Side-chain swaps in a minibinder against a Bacillaceae DUF6123 family protein

The target was a DUF6123 family protein from Bacillaceae.

Target sequence: MHIDSTGNYIEFLSSKGIHLTENHIAFIYFGKKYTDSEEEVVNVAIETTLKVQVKFEGSYYIALLEAMKQAGVENYFEAKRFVQKNRIVPKTLHREKQPQNSI

Starting binder: MSKFEDVYKEIELELDGEDAEELVRQIKKNEDRIVKAISDYKKSFESGKASQEDLFDVLVDIIKILDKNLSPEILAKLFSILRSYILEEIKQ

This is the structural model for those sequences.
Amino acid sequence: MHIDSTGNYIEFLSSKGIHLTENHIAFIYFGKKYTDSEEEVVNVAIETTLKVQVKFEGSYYIALLEAMKQAGVENYFEAKRFVQKNRIVPKTLHREKQPQNSI
Amino acid sequence: MSKFEDVYKEIELELDGEDAEELVRQIKKNEDRIVKAISDYKKSFESGKASQEDLFDVLVDIIKILDKNLSPEILAKLFSILRSYILEEIKQ
């Protein structure tokens, strides 16, 4: 079960003590229109931004929306799958952290 | 427009020199189109035909007039600068 309206999701966040500023909310809706993204996809982008950045950060949010749009993500479950796959350390990022697994 | 010069000033304050220079160049190249879009929105807002929600469509249109290779960081800063400018314009 998930919230499919962006307005209701923002209201839900407020009820949980997460209060987005007027500028954050405006940027959320701008990003939705700019990328032509569905509200369910926008909500996953907001959730992910808050989890990863601990705060709403506009550049992370819009970059995530653009990546999901480019990947053809159109609904809540596709968005959650995309985020799960991209939160796992990719093999290309292993060389930045532990290229040989022994330091 | 002398008031639109405030947009250029804010860009030069908020972005580094090379990014600011390029963005200002692109905006100046398209200034007539951008200023007209803002003026048309302002007139529609003042007549009650548009709301603040329509501002998002205006901002999308303006940003799409510019170079399509804006980084997410520049895009977020430009959005804030343009939104603040337009909100001040419609308060008058």
């Amino acid at each position: 079960m998930h919230i499919d309206s962006t307005g209701n999701y923002i209201e839900f966040l407020s009820s949980k003590g997460i209060h987005l500023t007027e500028n954050h909310i405006a940027f959320i809706y701008f990003g939705k229109k700019y990328t032509d993204s569905e509200e369910e996809v926008v909500n996953v982008a907001i959730e992910t931004t808050l989890k990863v950045q601990v705060k709403f950060e506009g550049s992370y949010y819009i970059a995530l929306l653009e990546a999901m749009k480019q990947a053809g993500v159109e609904n809540y479950f596709e968005a959650k799958r995309f985020v799960q796959k991209n939160r796992i350390v990719p093999k290309t990022l292993h060389r930045e952290k532990q290229p040989q697994n022994s330091i | 427009m002398s008031k639109f010069e405030d947009v250029y000033k804010e860009i030069e304050l908020e972005l580094d020199g090379e990014d600011a220079e390029e963005l200002v160049r692109q905006i100046k190249k398209n200034e007539d189109r951008i200023v007209k879009a803002i003026s048309d929105y302002k007139k529609s807002f003042e007549s009650g035909k548009a709301s603040q929600e329509d501002l998002f469509d205006v901002l999308v249109d303006i940003i799409k007039i510019l170079d399509k290779n804006l980084s997410p960081e520049i895009l977020a800063k430009l959005f804030s600068i343009l939104r603040s400018y337009i909100l001040e314009e419609i308060k008058q």

All structures and binding effects here were computed, and none has been tested experimentally.

The first variant put phenylalanine in place of the binder's Leu75, and the predicted verdict was a large impairment. Leucine had rested against the target's Phe30, Tyr34 and Ile62, whereas phenylalanine kept only Tyr34. The binder's Phe56 and Asp57 also lost contacts, suggesting that the ring was too bulky and disturbed the wider fit. Leucine stayed.

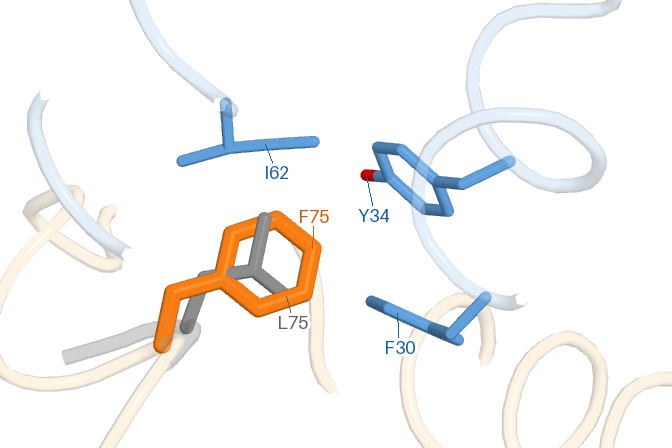
Phenylalanine in place of Leu75 near Phe30, Tyr34 and Ile62, with the old side chain gray, the new one orange and target residues blue. These views use one predicted model apiece and draw its polar contacts as dashes; some don't hold up in repeat predictions, and the text doesn't count them.

Leucine in place of the binder's Phe79 was predicted to make it stick far less tightly. Phenylalanine had lain against the target's Ala26, Phe27 and Phe30, plausibly a good home for a flat aromatic ring. The leucine variant gave no reliable bound structure, so its contacts could not be read, and it was dropped.

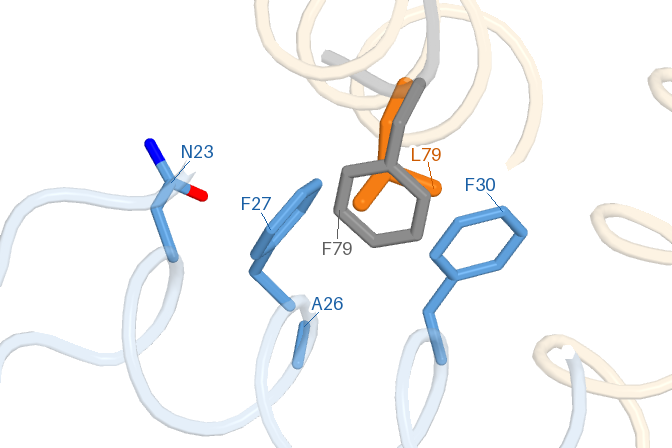
Leucine in place of Phe79, with the target's Asn23, Ala26, Phe27 and Phe30.

Isoleucine in place of the binder's Leu75 strengthened predicted binding. It kept the target's Phe30 and Tyr34 but gave up Ile62, while the binder's Lys64 gained a hydrogen bond to the backbone of Tyr34. Isoleucine is the same size as leucine but branches closer to the main chain, which may have let the helices settle better than either leucine or the bulkier phenylalanine allowed. This became the working design.

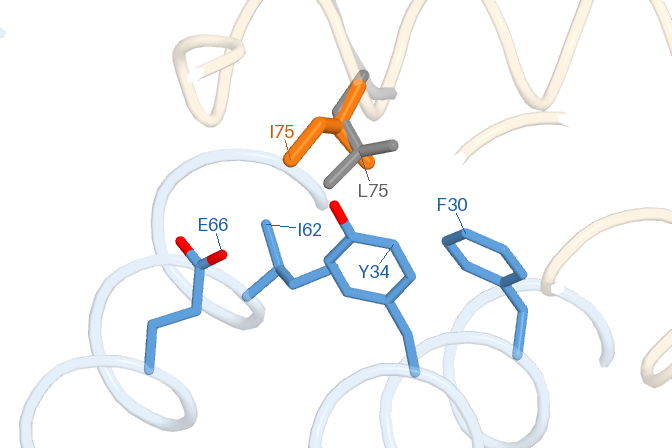
Isoleucine in place of Leu75, with the target's Phe30, Tyr34, Ile62 and Glu66.

With serine in place of the binder's Glu73, the next variant roughly matched the working design in predicted binding. Both side chains only grazed the target's Ser59, so there was probably little to lose. A salt bridge appeared between the binder's Arg83 and the target's Glu22 without a net benefit, and glutamate stayed.

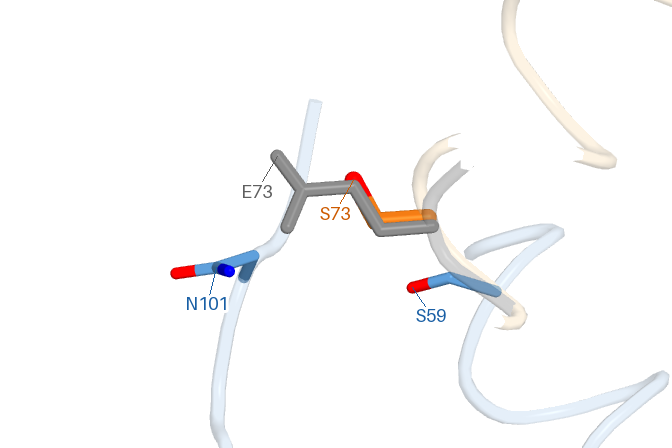
Serine in place of Glu73, with the target's Ser59 and Asn101.

When tyrosine went in place of the binder's Phe56, the prediction was essentially no change. Either ring sat against the target's Ala26, Tyr29 and Lys33. The added hydroxyl seemed to be tolerated without finding a useful partner, and the swap was not kept.

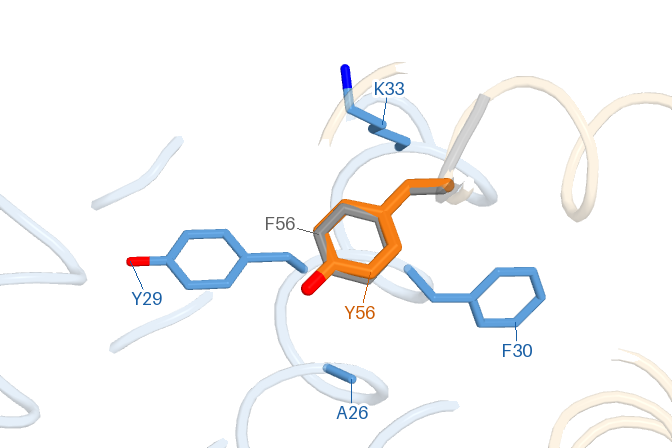
Tyrosine in place of Phe56, with the target's Ala26, Tyr29, Phe30 and Lys33.

Tyrosine in place of the binder's Phe79 was expected to leave it sticking about as before. The ring held on to the target's Phe27 and Phe30 and gained a hydrogen bond to the backbone of Phe27, but lost Ala26. Elsewhere, the binder's Pro72 reached the target's Ile62, and its Arg83 slipped off Ala26. Keeping an aromatic ring likely preserved what leucine could not, with the other changes cancelling out. Phenylalanine remained.

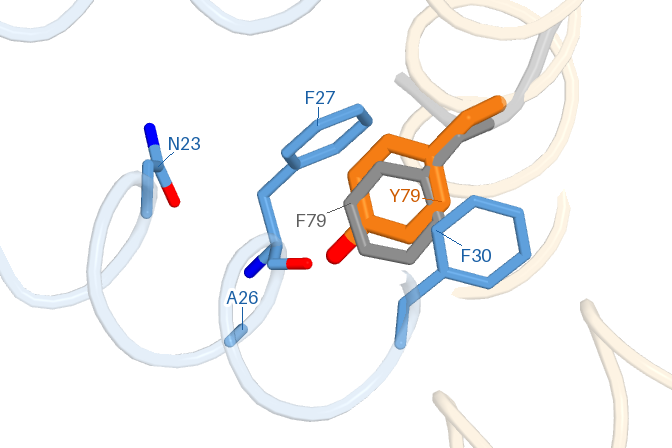
Tyrosine in place of Phe79, with the target's Asn23, Ala26, Phe27 and Phe30.

Tyrosine in place of the binder's Arg83 made modelled binding stronger. Arginine had hydrogen-bonded to the target's Asn23 and touched Ala26, and tyrosine kept only the Ala26 contact. The contacts alone do not explain the gain, though a stiffer, uncharged ring may cover a small nonpolar residue at less cost than a flexible, charged chain. Tyr83 joined Ile75 in the working design.

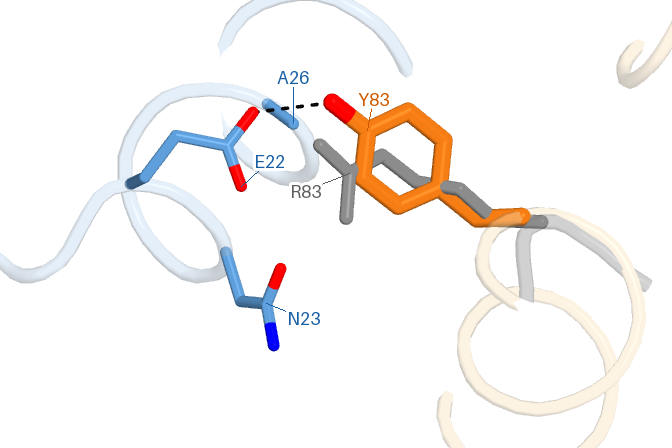
Tyrosine in place of Arg83, with the target's Glu22, Asn23 and Ala26.

A variant with leucine in place of the binder's Ala76 came out about level with the working design in the prediction. Alanine already met the target's Phe27 and Ser59, and leucine extended that to Gly58. There was apparently room for a larger side chain but little reward for it, so alanine stayed.

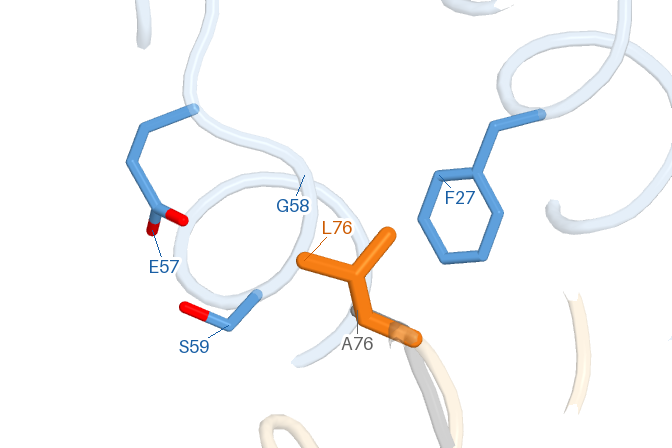
Leucine in place of Ala76, with the target's Phe27, Glu57, Gly58 and Ser59.

For glutamine in place of the binder's Val60, the computed verdict was an impairment. Valine had nestled among the target's Phe30, Lys33 and Tyr34. Glutamine kept the latter two and hydrogen-bonded to the backbone of Lys33, but lost Phe30. The polar bond probably could not repay the loss of a compact, greasy group beside that ring, and valine was retained.

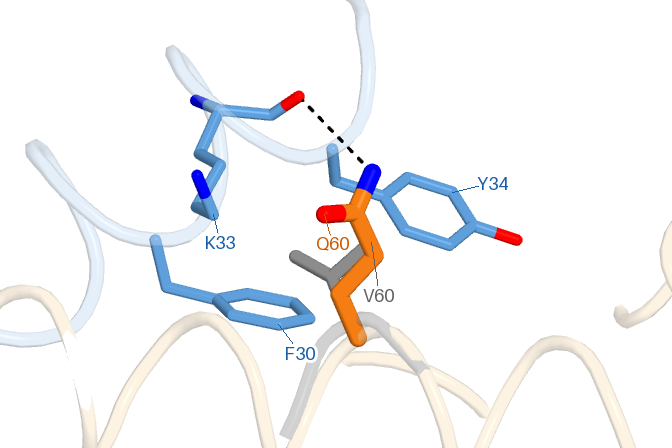
Glutamine in place of Val60, with the target's Phe30, Lys33 and Tyr34.

Glycine in place of the binder's Ala76 was predicted to loosen its hold. Without the methyl group, the contact with the target's Ser59 disappeared and Phe27 was only brushed. Glycine also tends to destabilize helices. Together with the leucine result, this suggested that the position needed some side chain, with a methyl being enough. The swap was discarded.

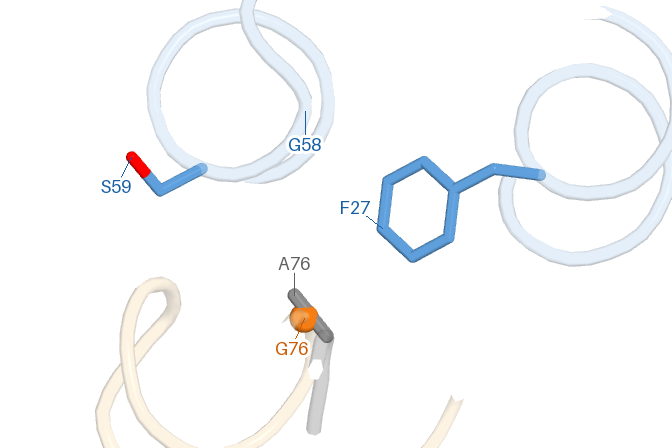
Glycine in place of Ala76, with the target's Phe27, Gly58 and Ser59.

Leucine in place of the binder's Asp61 left predicted binding much as it was. Neither residue made a lasting contact with the target, which probably explains why trading a charge for a nonpolar group mattered so little. Aspartate stayed.

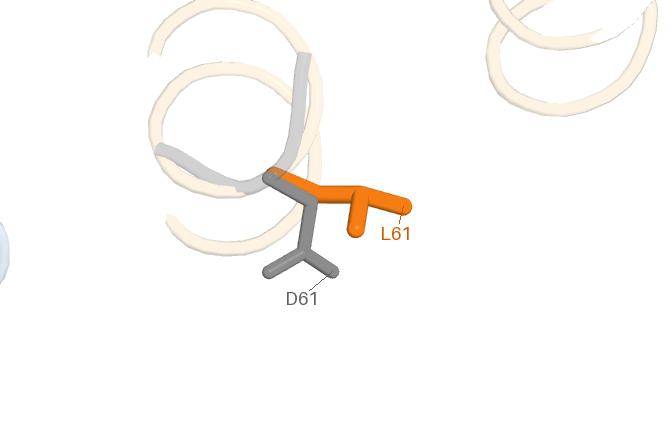
Leucine in place of Asp61, with no target residue close enough to draw.

With methionine in place of the binder's Phe79, predicted binding fell far below that of the working design. Methionine still reached the target's Ala26, Phe27 and Phe30, so the list of neighbors does not account for the drop. Since leucine had also fared badly and tyrosine had held level, the likely requirement was a broad, rigid aromatic face that greasiness alone could not replace. Phenylalanine was kept.

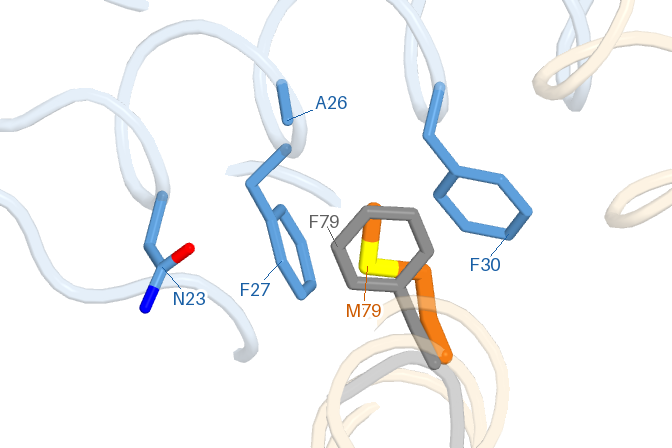
Methionine in place of Phe79, with the target's Asn23, Ala26, Phe27 and Phe30.

Putting aspartate in place of the binder's Lys64 brought a predicted impairment. Lysine had lain along the target's Tyr34 and hydrogen-bonded to its backbone, while aspartate scarcely reached that residue. A short acid has neither lysine's long hydrocarbon stem nor its hydrogen-bond donor, which may explain the loss. Lysine stayed.

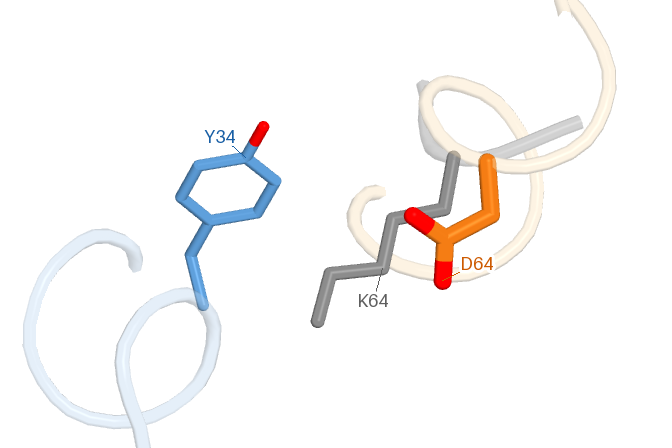
Aspartate in place of Lys64, with the target's Tyr34.

Tyrosine in place of the same Lys64 was also expected to make the binder stick less tightly. It preserved both the side-chain contact with the target's Tyr34 and the backbone hydrogen bond, so the contacts leave this result unexplained. Lysine's flexibility or positive charge, which both replacements lacked, may have mattered. The working design was unchanged.

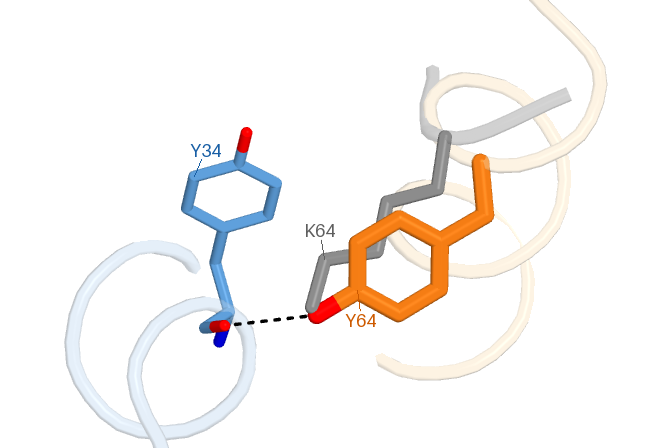
Tyrosine in place of Lys64 beside the target's Tyr34, with the old binder laid onto the new pose.

Valine in place of the binder's Ile63 left modelled binding about the same. Both branched, nonpolar side chains touched the target's Phe30 and Tyr34, so isoleucine's extra carbon appeared dispensable. The swap was not carried forward.

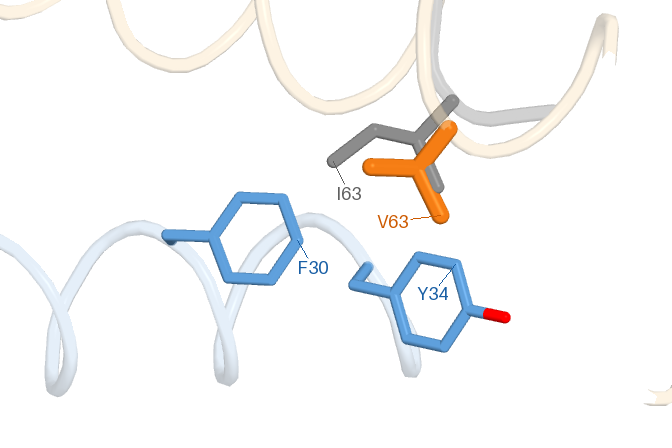
Valine in place of Ile63, with the target's Phe30 and Tyr34.

With valine in place of the binder's Ile90, the variant was predicted to be on a par with the working design. Neither residue consistently touched the target, and such a mild change away from the interface would be expected to do little. Isoleucine stayed.

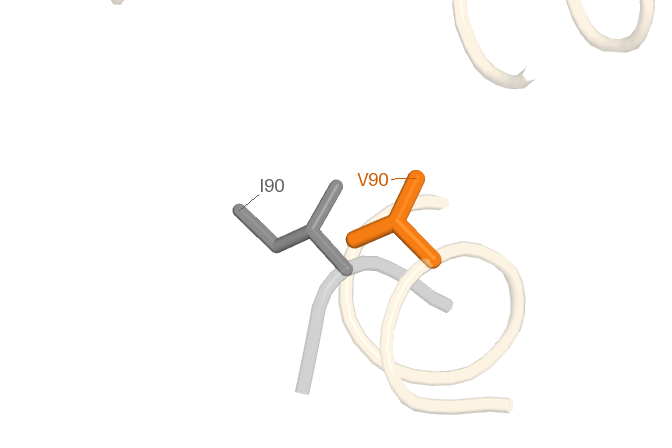
Valine in place of Ile90, with no target residue close enough to draw.

The best design overall carried isoleucine in place of Leu75 and tyrosine in place of Arg83. Its predicted binding was far better than that of the starting binder, and its interface was modelled with confidence.

Final binder: MSKFEDVYKEIELELDGEDAEELVRQIKKNEDRIVKAISDYKKSFESGKASQEDLFDVLVDIIKILDKNLSPEIIAKLFSILYSYILEEIKQ

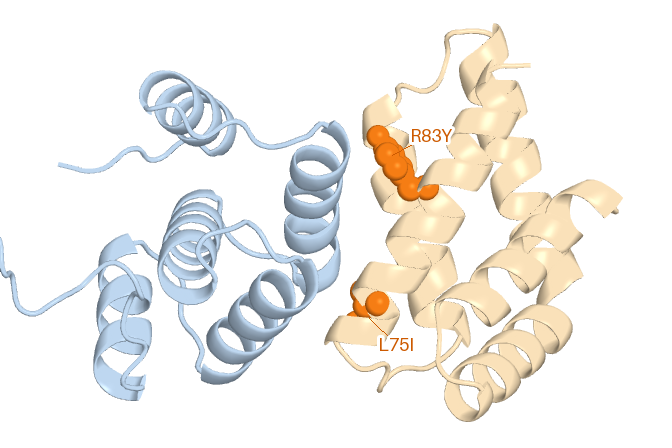
The whole final complex, with the target pale blue, the binder pale orange and the side chains that differ from the start as orange spheres.

The predictions favored a binder whose third and fourth helices covered the target's Ala26, Phe27, Phe30 and Tyr34 with well-fitted, mostly nonpolar side chains. On the binder, position 79 needed an aromatic ring, either phenylalanine or tyrosine, and position 75 did best with isoleucine. Compact nonpolar residues suited positions 60 and 63, either ring served at 56, and alanine was enough at 76. Around that core, the models preferred tyrosine over arginine at 83 and lysine at 64. The binder's Asp57 formed a salt bridge with the target's Lys33, and its Pro72 met Ser59 and Ala63, though neither was varied. Positions 61, 73 and 90 were indifferent to the swaps tried.

The predictions argued most strongly against leucine or methionine at binder position 79 and phenylalanine at 75, and also against glutamine at 60, glycine at 76, and aspartate or tyrosine at 64. A new hydrogen bond or salt bridge did not by itself mean better predicted binding, and the shape of the side chains against the target's aromatic patch appeared to matter more.